Designing a nanobody against a DUF2969 family protein

The target is a DUF2969 family protein from Agrilactobacillus fermenti.

Target sequence: MAKKEQKIDVEVKDISAGETQKFELWIKDSAFATITQISEQRFETQFASQIEPRHFKTLDDAINDALMEYNLHRGS

Starting nanobody, numbered sequentially along the chain: QVQLVESGGGLVQAGGSLRLSCAASGRISSDYAMAWFRQAPGKEREFVAAVFRSGVAFYADSVKGRFTISRDNAKNTVFLQMNSLKPEDTAVYYCAANARGIRITLGAGNDYWGQGTQVTVSS

Modelled complex:
Amino acid sequence: MAKKEQKIDVEVKDISAGETQKFELWIKDSAFATITQISEQRFETQFASQIEPRHFKTLDDAINDALMEYNLHRGS
Amino acid sequence: QVQLVESGGGLVQAGGSLRLSCAASGRISSDYAMAWFRQAPGKEREFVAAVFRSGVAFYADSVKGRFTISRDNAKNTVFLQMNSLKPEDTAVYYCAANARGIRITLGAGNDYWGQGTQVTVSS
């Protein structure tokens, strides 16, 4: 049985302030991850449910990783 | 009463390029995030690329390195430059806009949608 009924749209909000590029990933009314640009080629993702952040060279990689993490938990 | 109008679709051979445009009405302010989605026959609609008001962009893995999204806030227009096109890029391409951020998994909840433009990549 497909799990499309439980599929919820992920929203990427741009919460940047000043020179800092920052994004929140939301499901419904709850943010599950924050992505902060640390430097030109370094993005840090902090999941609400995890202690250790993850690092990526691009925003694309950070967002795709977060979507993969979200889909893994939804699939279970 | 169309709020987003796509153009630039067509037939192109594999390896070729196309540039899509999406003109937004004045109701869609430059603060909106804008995105492209696509839907191939028999498949679910999928996210392609998004750009925020600052010009920061992100891409689906399948198009990264080949497609470039950009915007001209003075013309209230977003573009998708599509290079190195493959037959699997064949789809109707839809423009979307959303004020609070961009919804990317399903996309249905984004505030505005265009009617789509057909892109066909022949082998």
């Amino acid at each position: 049985m497909a799990k499309k009924e439980q599929k919820i749209d992920v929203e990427v909000k741009d919460i940047s302030a000043g020179e800092t590029q920052k994004f929140e990933l939301w499901i419904k009314d709850s943010a599950f991850a924050t992505i902060t640009q640390i430097s030109e080629q370094r993005f840090e993702t902090q999941f609400a449910s995890q202690i250790e952040p993850r690092h990526f060279k691009t925003l694309d990689d950070a967002i795709n990783d977060a979507l993969m993490e979200y889909n893994l938990h939804r699939g279970s | 009463q169309v709020q987003l109008v796509e153009s630039g679709g067509g037939l192109v051979q594999a390896g070729g390029s196309l540039r899509l445009s999406c003109a937004a009405s004045g109701r869609i302010s430059s603060d909106y995030a804008m995105a492209w989605f696509r839907q191939a026959p028999g498949k679910e609609r999928e996210f392609v690329a998004a750009v925020f008001r600052s010009g920061v962009a992100f891409y689906a893995d399948s198009v990264k390195g080949r497609f470039t999204i950009s915007r001209d806030n003075a013309k209230n227009t977003v573009f998708l430059q599509m290079n190195s096109l493959k037959p699997e890029d064949t789809a109707v391409y839809y423009c979307a806009a959303n004020a609070r951020g961009i919804r990317i998994t399903l996309g249905a909840g984004n505030d505005y949608w265009g009617q789509g433009t057909q892109v066909t990549v022949s082998s």

Nothing here was tested in the laboratory: all structures and changes in binding are computed predictions.

Step 1. In the binder's CDR3, Arg103 lies against target Asp9 and forms a salt bridge with Glu11. What follows from changing arginine 103 to isoleucine?

Result: Predicted binding is reduced, and the starting design remains the running best. Ile103 takes over its neighbor Ile102's backbone hydrogen bonding with target Val12, while binder Ile104 loses its pairing with target Val10. The loop seems to slide along the target's strand, at a cost that a new bridge from binder Arg100 to target Glu11 does not repay.

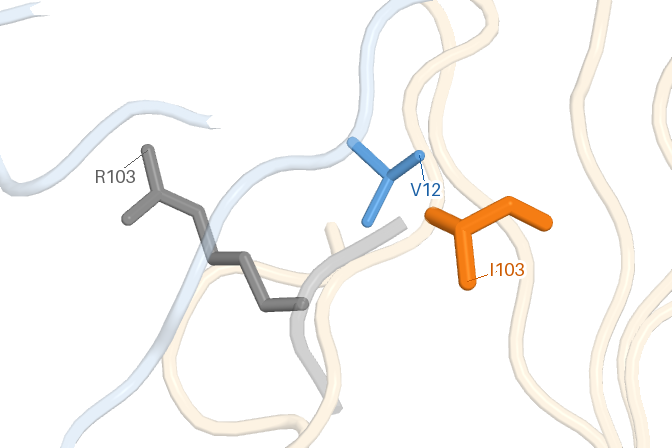
Arginine 103 to isoleucine near Val12, with the old binder laid onto the new pose; in close-ups, old side chains are gray, new ones orange and target residues blue. Only one of the repeated predictions is pictured each time, with dashes for its possible hydrogen bonds; the text follows the consensus of the predictions, so the two can differ.

Step 2. Binder Ala57 grazes target Leu59 and Asp60, while Ile102, Arg103 and Ile104 line the target from Asp9 to Val12. What happens with alanine 57 to tyrosine, isoleucine 102 to tyrosine, arginine 103 to tyrosine and isoleucine 104 to arginine?

Result: Predicted binding is greatly reduced, and the binder cannot be placed reliably. So much added bulk may be hard to accommodate, but no single replacement can be blamed.

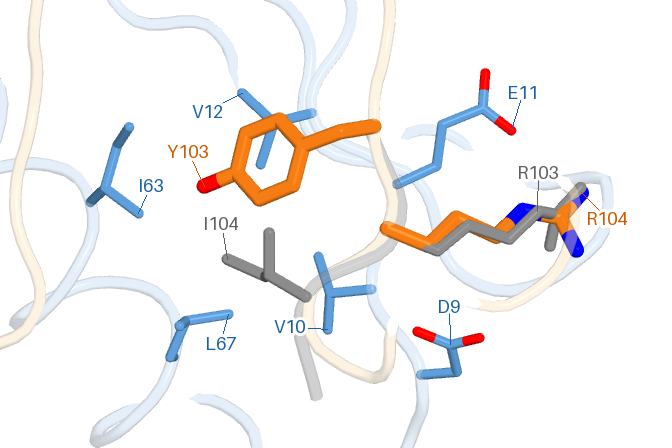
Isoleucine 104 to arginine and arginine 103 to tyrosine, with target Asp9 through Val12, Ile63 and Leu67.

Step 3. In CDR2, binder Val56 rests on target Gln21 and Phe23. How does valine 56 to leucine fare?

Result: Predicted binding is improved, making this the running best. Leu56 keeps those contacts and also reaches target Phe43 and Leu59. The longer side chain probably fills this hydrophobic patch better, outweighing a lost hydrogen bond between binder Asp61 and target Asn64.

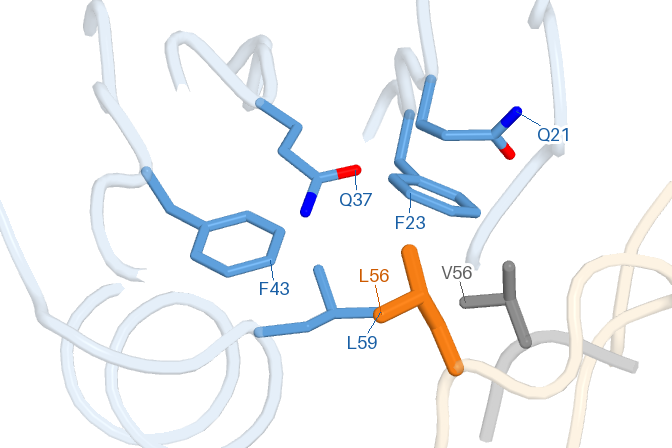
Valine 56 to leucine, with target Gln21, Phe23, Gln37, Phe43 and Leu59.

Step 4. Binder Ile102 pairs with the backbone of target Val12, and Arg103 bridges to Glu11. Binder Ile104 touches target Asp9, Val10 and Leu67, and binder Leu106 touches target Lys7 and Asp9. What comes of isoleucine 102 to tyrosine, arginine 103 to isoleucine, isoleucine 104 to arginine and leucine 106 to glycine?

Result: The set brings improved predicted binding and is carried forward. Tyr102 lies on target Glu11 and Lys13, Ile103 pairs with Val12, and Arg104 bridges to Glu11. Gly106 keeps a backbone bond to target Asp9, and binder Gly101 now pairs with target Asp14. The loop appears to shift as in step 1, but now with an arginine at 104 facing the glutamate. That may explain why Ile103 works in this combination, though the credit belongs to the group.

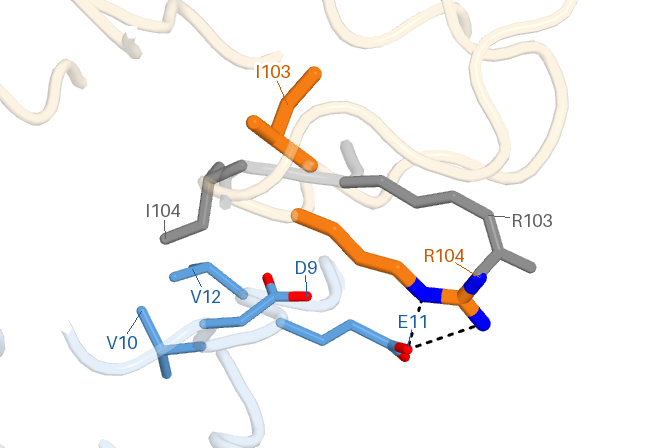
Isoleucine 104 to arginine and arginine 103 to isoleucine beside target Asp9 through Val12, with the old binder laid onto the new pose.

Step 5. Binder Ala57 skims target Leu59 and Asp60, while binder Tyr59, Ile103 and Gly106 make backbone bonds to target Asp60, Val12 and Asp9, respectively. What is the effect of alanine 57 to serine, tyrosine 59 to arginine, isoleucine 103 to phenylalanine and glycine 106 to leucine?

Result: The running best stands, because predicted binding is reduced. Arg59 forms a salt bridge with target Asp60, but binder Lys64 loses its own, so one may simply displace the other. Phe103 and Leu106 add contact with the target, and Ser57 stays peripheral. The contacts do not clearly explain the decline.

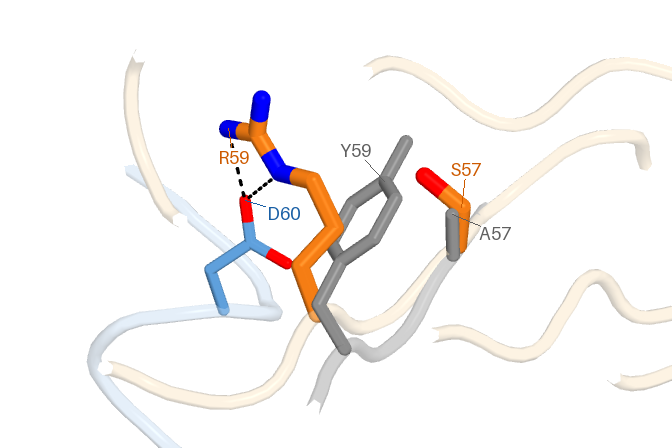
Tyrosine 59 to arginine and alanine 57 to serine, with target Asp60.

Step 6. Binder Ala57 is still at the edge of target Leu59 and Asp60, and Arg104 bridges to Glu11. What about alanine 57 to proline with arginine 104 to tyrosine?

Result: This pair has reduced predicted binding and is dropped. Pro57 only brushes target Asp60. Tyr104 hydrogen bonds to target Glu11 but cannot offset its charge, and binder Gly101 loses its pairing with target Asp14. Either loss could contribute, as could the proline.

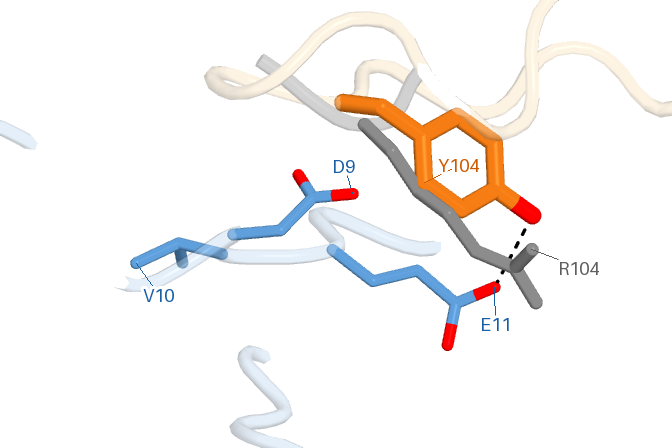
Arginine 104 to tyrosine, with target Asp9, Val10 and Glu11.

Step 7. Binder Phe52 covers target Val12, Phe23 and Leu59, and Ser54 touches Gln21. Binder Gly101 and Ile103 pair with target Asp14 and Val12. What results from phenylalanine 52 to leucine, serine 54 to glycine, glycine 101 to serine and isoleucine 103 to threonine?

Result: Predicted binding is sharply reduced, and no dependable complex emerges. Losing hydrophobic bulk at 52 and 103 is a plausible cause, but the replacements cannot be separated.

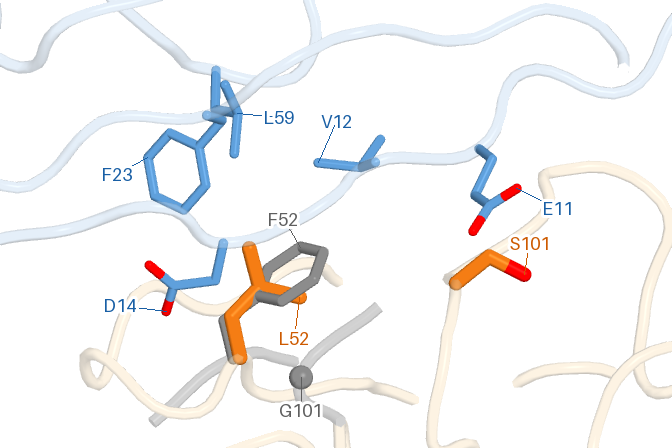
Phenylalanine 52 to leucine and glycine 101 to serine, with target Glu11, Val12, Asp14, Phe23 and Leu59.

Step 8. Binder Arg53 forms a salt bridge with target Asp14 and a hydrogen bond to the backbone of Ser16. What does arginine 53 to tyrosine do?

Result: It leaves predicted binding reduced and is not kept. Tyr53 finds no lasting partner on the target. A neutral ring is probably a poor substitute for a flexible, positive side chain beside the aspartate.

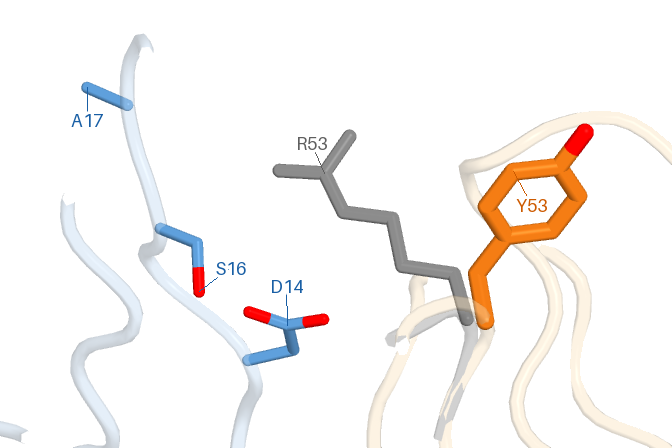
Arginine 53 to tyrosine, with target Asp14, Ser16 and Ala17.

Step 9. Binder Tyr59 leans on target Asp60 and bonds to it through the backbone. What happens with tyrosine 59 to phenylalanine, which removes a hydroxyl group?

Result: Predicted binding is reduced, so tyrosine stays. Phe59 makes the same contacts, and the only loss is between binder Ser54 and target Gln21. The contacts offer no clear explanation.

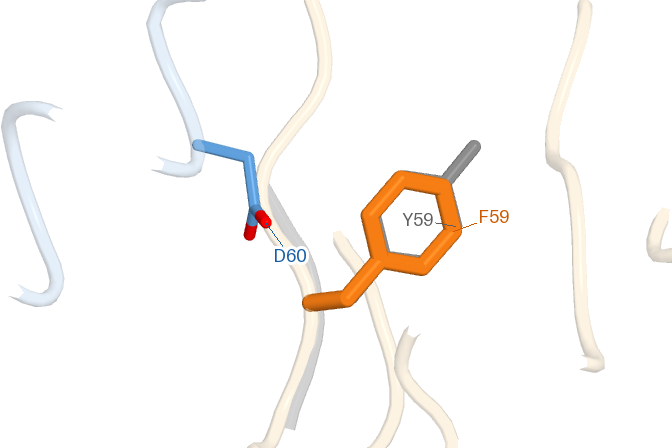
Tyrosine 59 to phenylalanine, with target Asp60.

Step 10. Binder Arg104 lies against target Glu11 in a salt bridge. How does arginine 104 to tyrosine fare on its own?

Result: Predicted binding is strongly reduced, more so than with the pair in step 6. Tyr104 again offers target Glu11 a hydrogen bond in place of the bridge. Binder Gly101 loses its pairing with target Asp14, and binder Thr105 no longer nestles against target Val10. The arginine's charge therefore seems to help hold the whole loop in place.

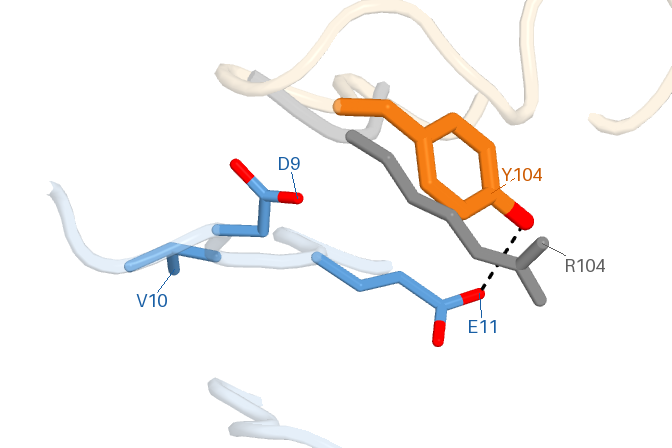
Arginine 104 to tyrosine alone, with target Asp9, Val10 and Glu11.

Step 11. Binder Phe52 and Leu56 share the patch around target Phe23. Binder Tyr102 rests on target Glu11 and Lys13, and Ile103 pairs with Val12. What follows from phenylalanine 52 to isoleucine, leucine 56 to valine, tyrosine 102 to valine and isoleucine 103 to arginine?

Result: The outcome is greatly reduced predicted binding, with the binder's position uncertain. Valine at 56 undoes the gain of step 3, and smaller side chains at 52 and 102 may give up more surface. Their individual shares are unknown.

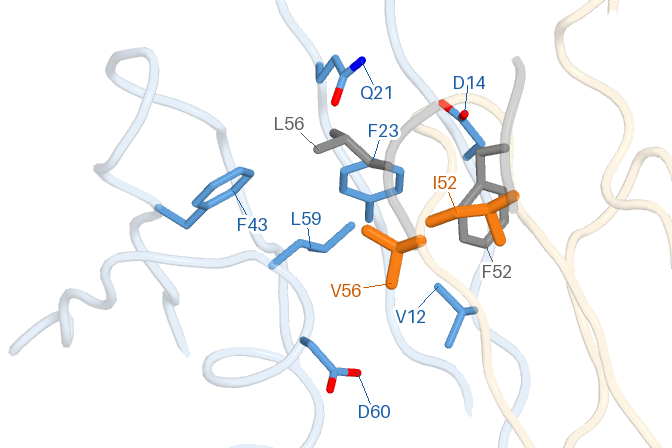
Leucine 56 to valine and phenylalanine 52 to isoleucine, with target residues including Val12, Gln21, Phe23, Phe43 and Leu59.

Step 12. Binder Ser54 touches target Gln21. What is the effect of serine 54 to isoleucine?

Result: Predicted binding is essentially unchanged, and the running best keeps its serine. Ile54 touches the same glutamine and gains no other partner, suggesting that extra hydrophobic bulk has little to do here.

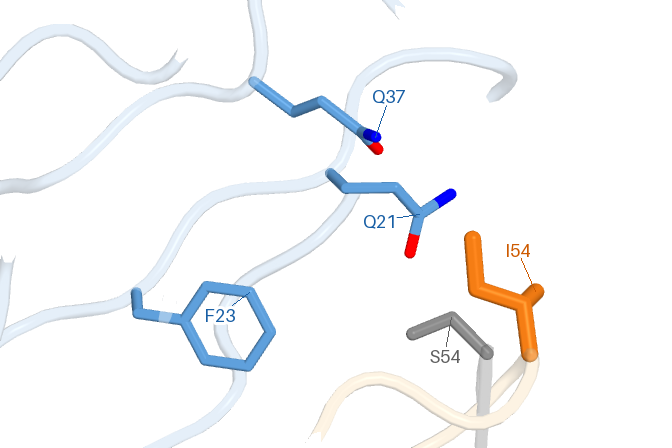
Serine 54 to isoleucine, with target Gln21, Phe23 and Gln37.

Step 13. Binder Phe52 sits on target Val12, Phe23 and Leu59, and Arg104 bridges to Glu11. What comes of phenylalanine 52 to glutamate with arginine 104 to histidine?

Result: No trustworthy binding arrangement appears, and predicted binding is heavily reduced. Glutamate would bring negative charge to a hydrophobic patch near target Asp14, and the shorter, mostly neutral histidine is unlikely to sustain the bridge. Either could be responsible.

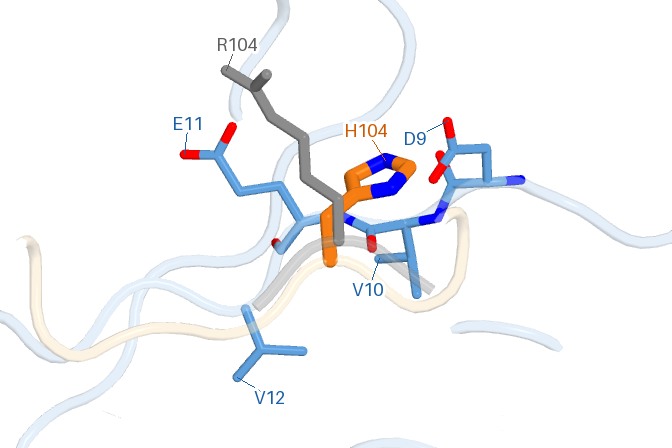
Arginine 104 to histidine beside target Asp9 through Val12, with the variant laid onto the earlier design's pose.

Step 14. Binder Phe52 contacts target Val12, Phe23 and Leu59, while Gly101 meets Asp14 through the backbone alone. What happens with phenylalanine 52 to tryptophan and glycine 101 to arginine?

Result: With predicted binding improved, this becomes the running best. Trp52 keeps the hydrophobic contacts and extends to target Asp14. Arg101 retains the backbone pairing and adds side-chain contact and a salt bridge with that aspartate. Broader coverage and complementary charge could both help, but neither replacement is tried alone.

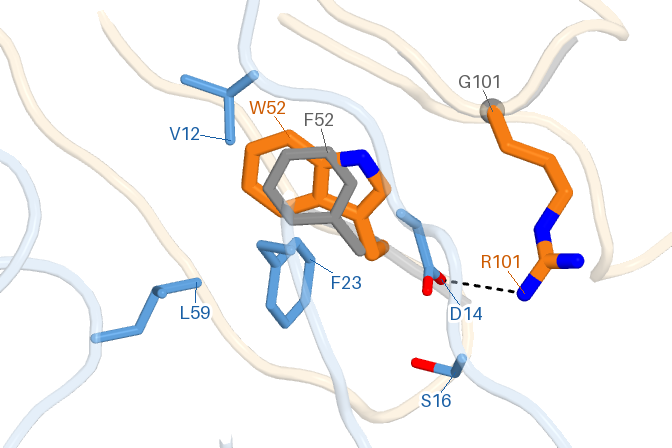
Phenylalanine 52 to tryptophan and glycine 101 to arginine, with target Val12, Asp14, Ser16, Phe23 and Leu59.

Step 15. Binder Arg101 engages target Asp14 through both backbone and side chain. What does arginine 101 to lysine do?

Result: Predicted binding is about the same, and arginine is retained. Lys101 keeps only the backbone pairing, so this salt bridge appears dispensable. The gain in step 14 may owe more to the tryptophan, or simply to having positive charge nearby.

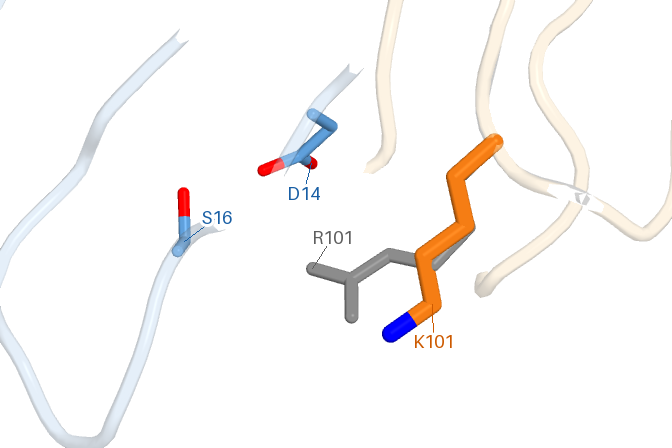
Arginine 101 to lysine, with target Asp14 and Ser16.

Step 16. Binder Ile103 pairs with target Val12. Binder Thr105 pairs with and rests against target Val10, and hydrogen bonds to the backbones of Ile8 and Val10. How do isoleucine 103 to arginine and threonine 105 to valine fare?

Result: Predicted binding is greatly reduced, with no reliable placement of the binder. Valine has threonine's shape but lacks the hydroxyl for those side-chain bonds. Arginine, workable at 103 in the starting design, may not suit the shifted loop. The two effects cannot be told apart.

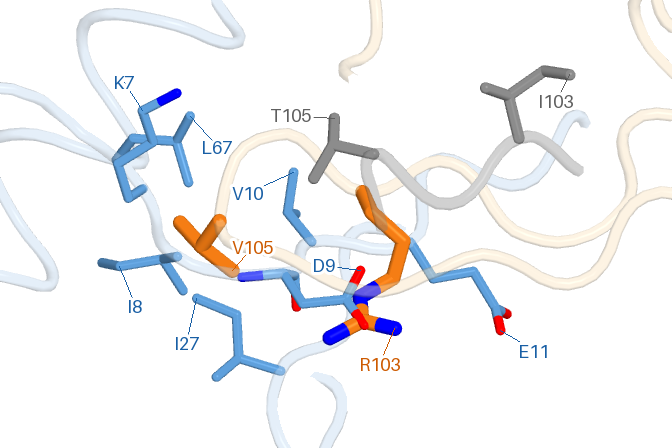
Threonine 105 to valine and isoleucine 103 to arginine, with target Lys7 through Glu11, Ile27 and Leu67, and the variant laid onto the earlier design's pose.

The overall best is the design from step 14, which also carries the replacements from steps 3 and 4. Its modelled interface is confident, and its predicted binding is greatly improved over the start.

Final sequence: QVQLVESGGGLVQAGGSLRLSCAASGRISSDYAMAWFRQAPGKEREFVAAVWRSGLAFYADSVKGRFTISRDNAKNTVFLQMNSLKPEDTAVYYCAANARRYIRTGGAGNDYWGQGTQVTVSS

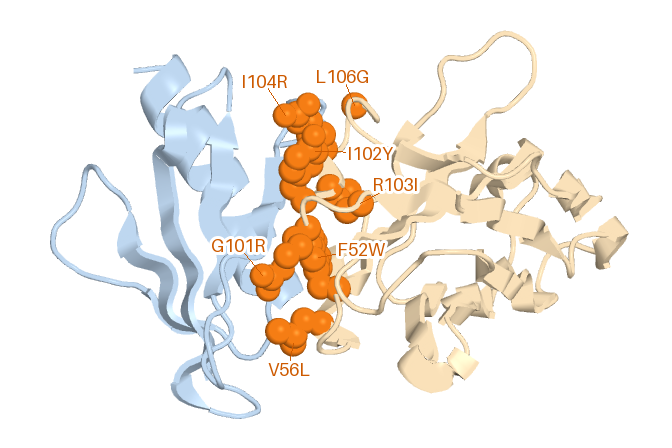
The final complex, with the target pale blue, the binder pale orange and side chains that differ from the start as orange spheres.

The predictions favor a CDR3 that pairs its backbone with target Val10, Val12 and Asp14, through binder positions 105, 103 and 101. In this arrangement they favor arginine at 104 facing target Glu11, and either arginine or lysine at 101. Tyr102, Ile103, Thr105 and Gly106 complete the preferred loop, though their separate contributions to it are unresolved.

In CDR2, the predictions favor large hydrophobic side chains over target Val12, Phe23, Phe43 and Leu59: leucine rather than valine at 56, and probably a broad aromatic ring at 52. Binder Phe58 covers target Val12 and Ile63, while binder Tyr59 and Lys64 engage target Asp60. Position 54 accepts serine or isoleucine. Arginine is preferred to tyrosine at 53, although it makes no steady contact in the final model.

The clearest things to avoid are losing the arginine opposite target Glu11, trading binder Tyr59 for phenylalanine, and shifting CDR3 without side chains suited to its new position. Smaller or acidic residues at 52 and removal of the Thr105 hydroxyl also look unfavorable, but that evidence comes only from combined replacements.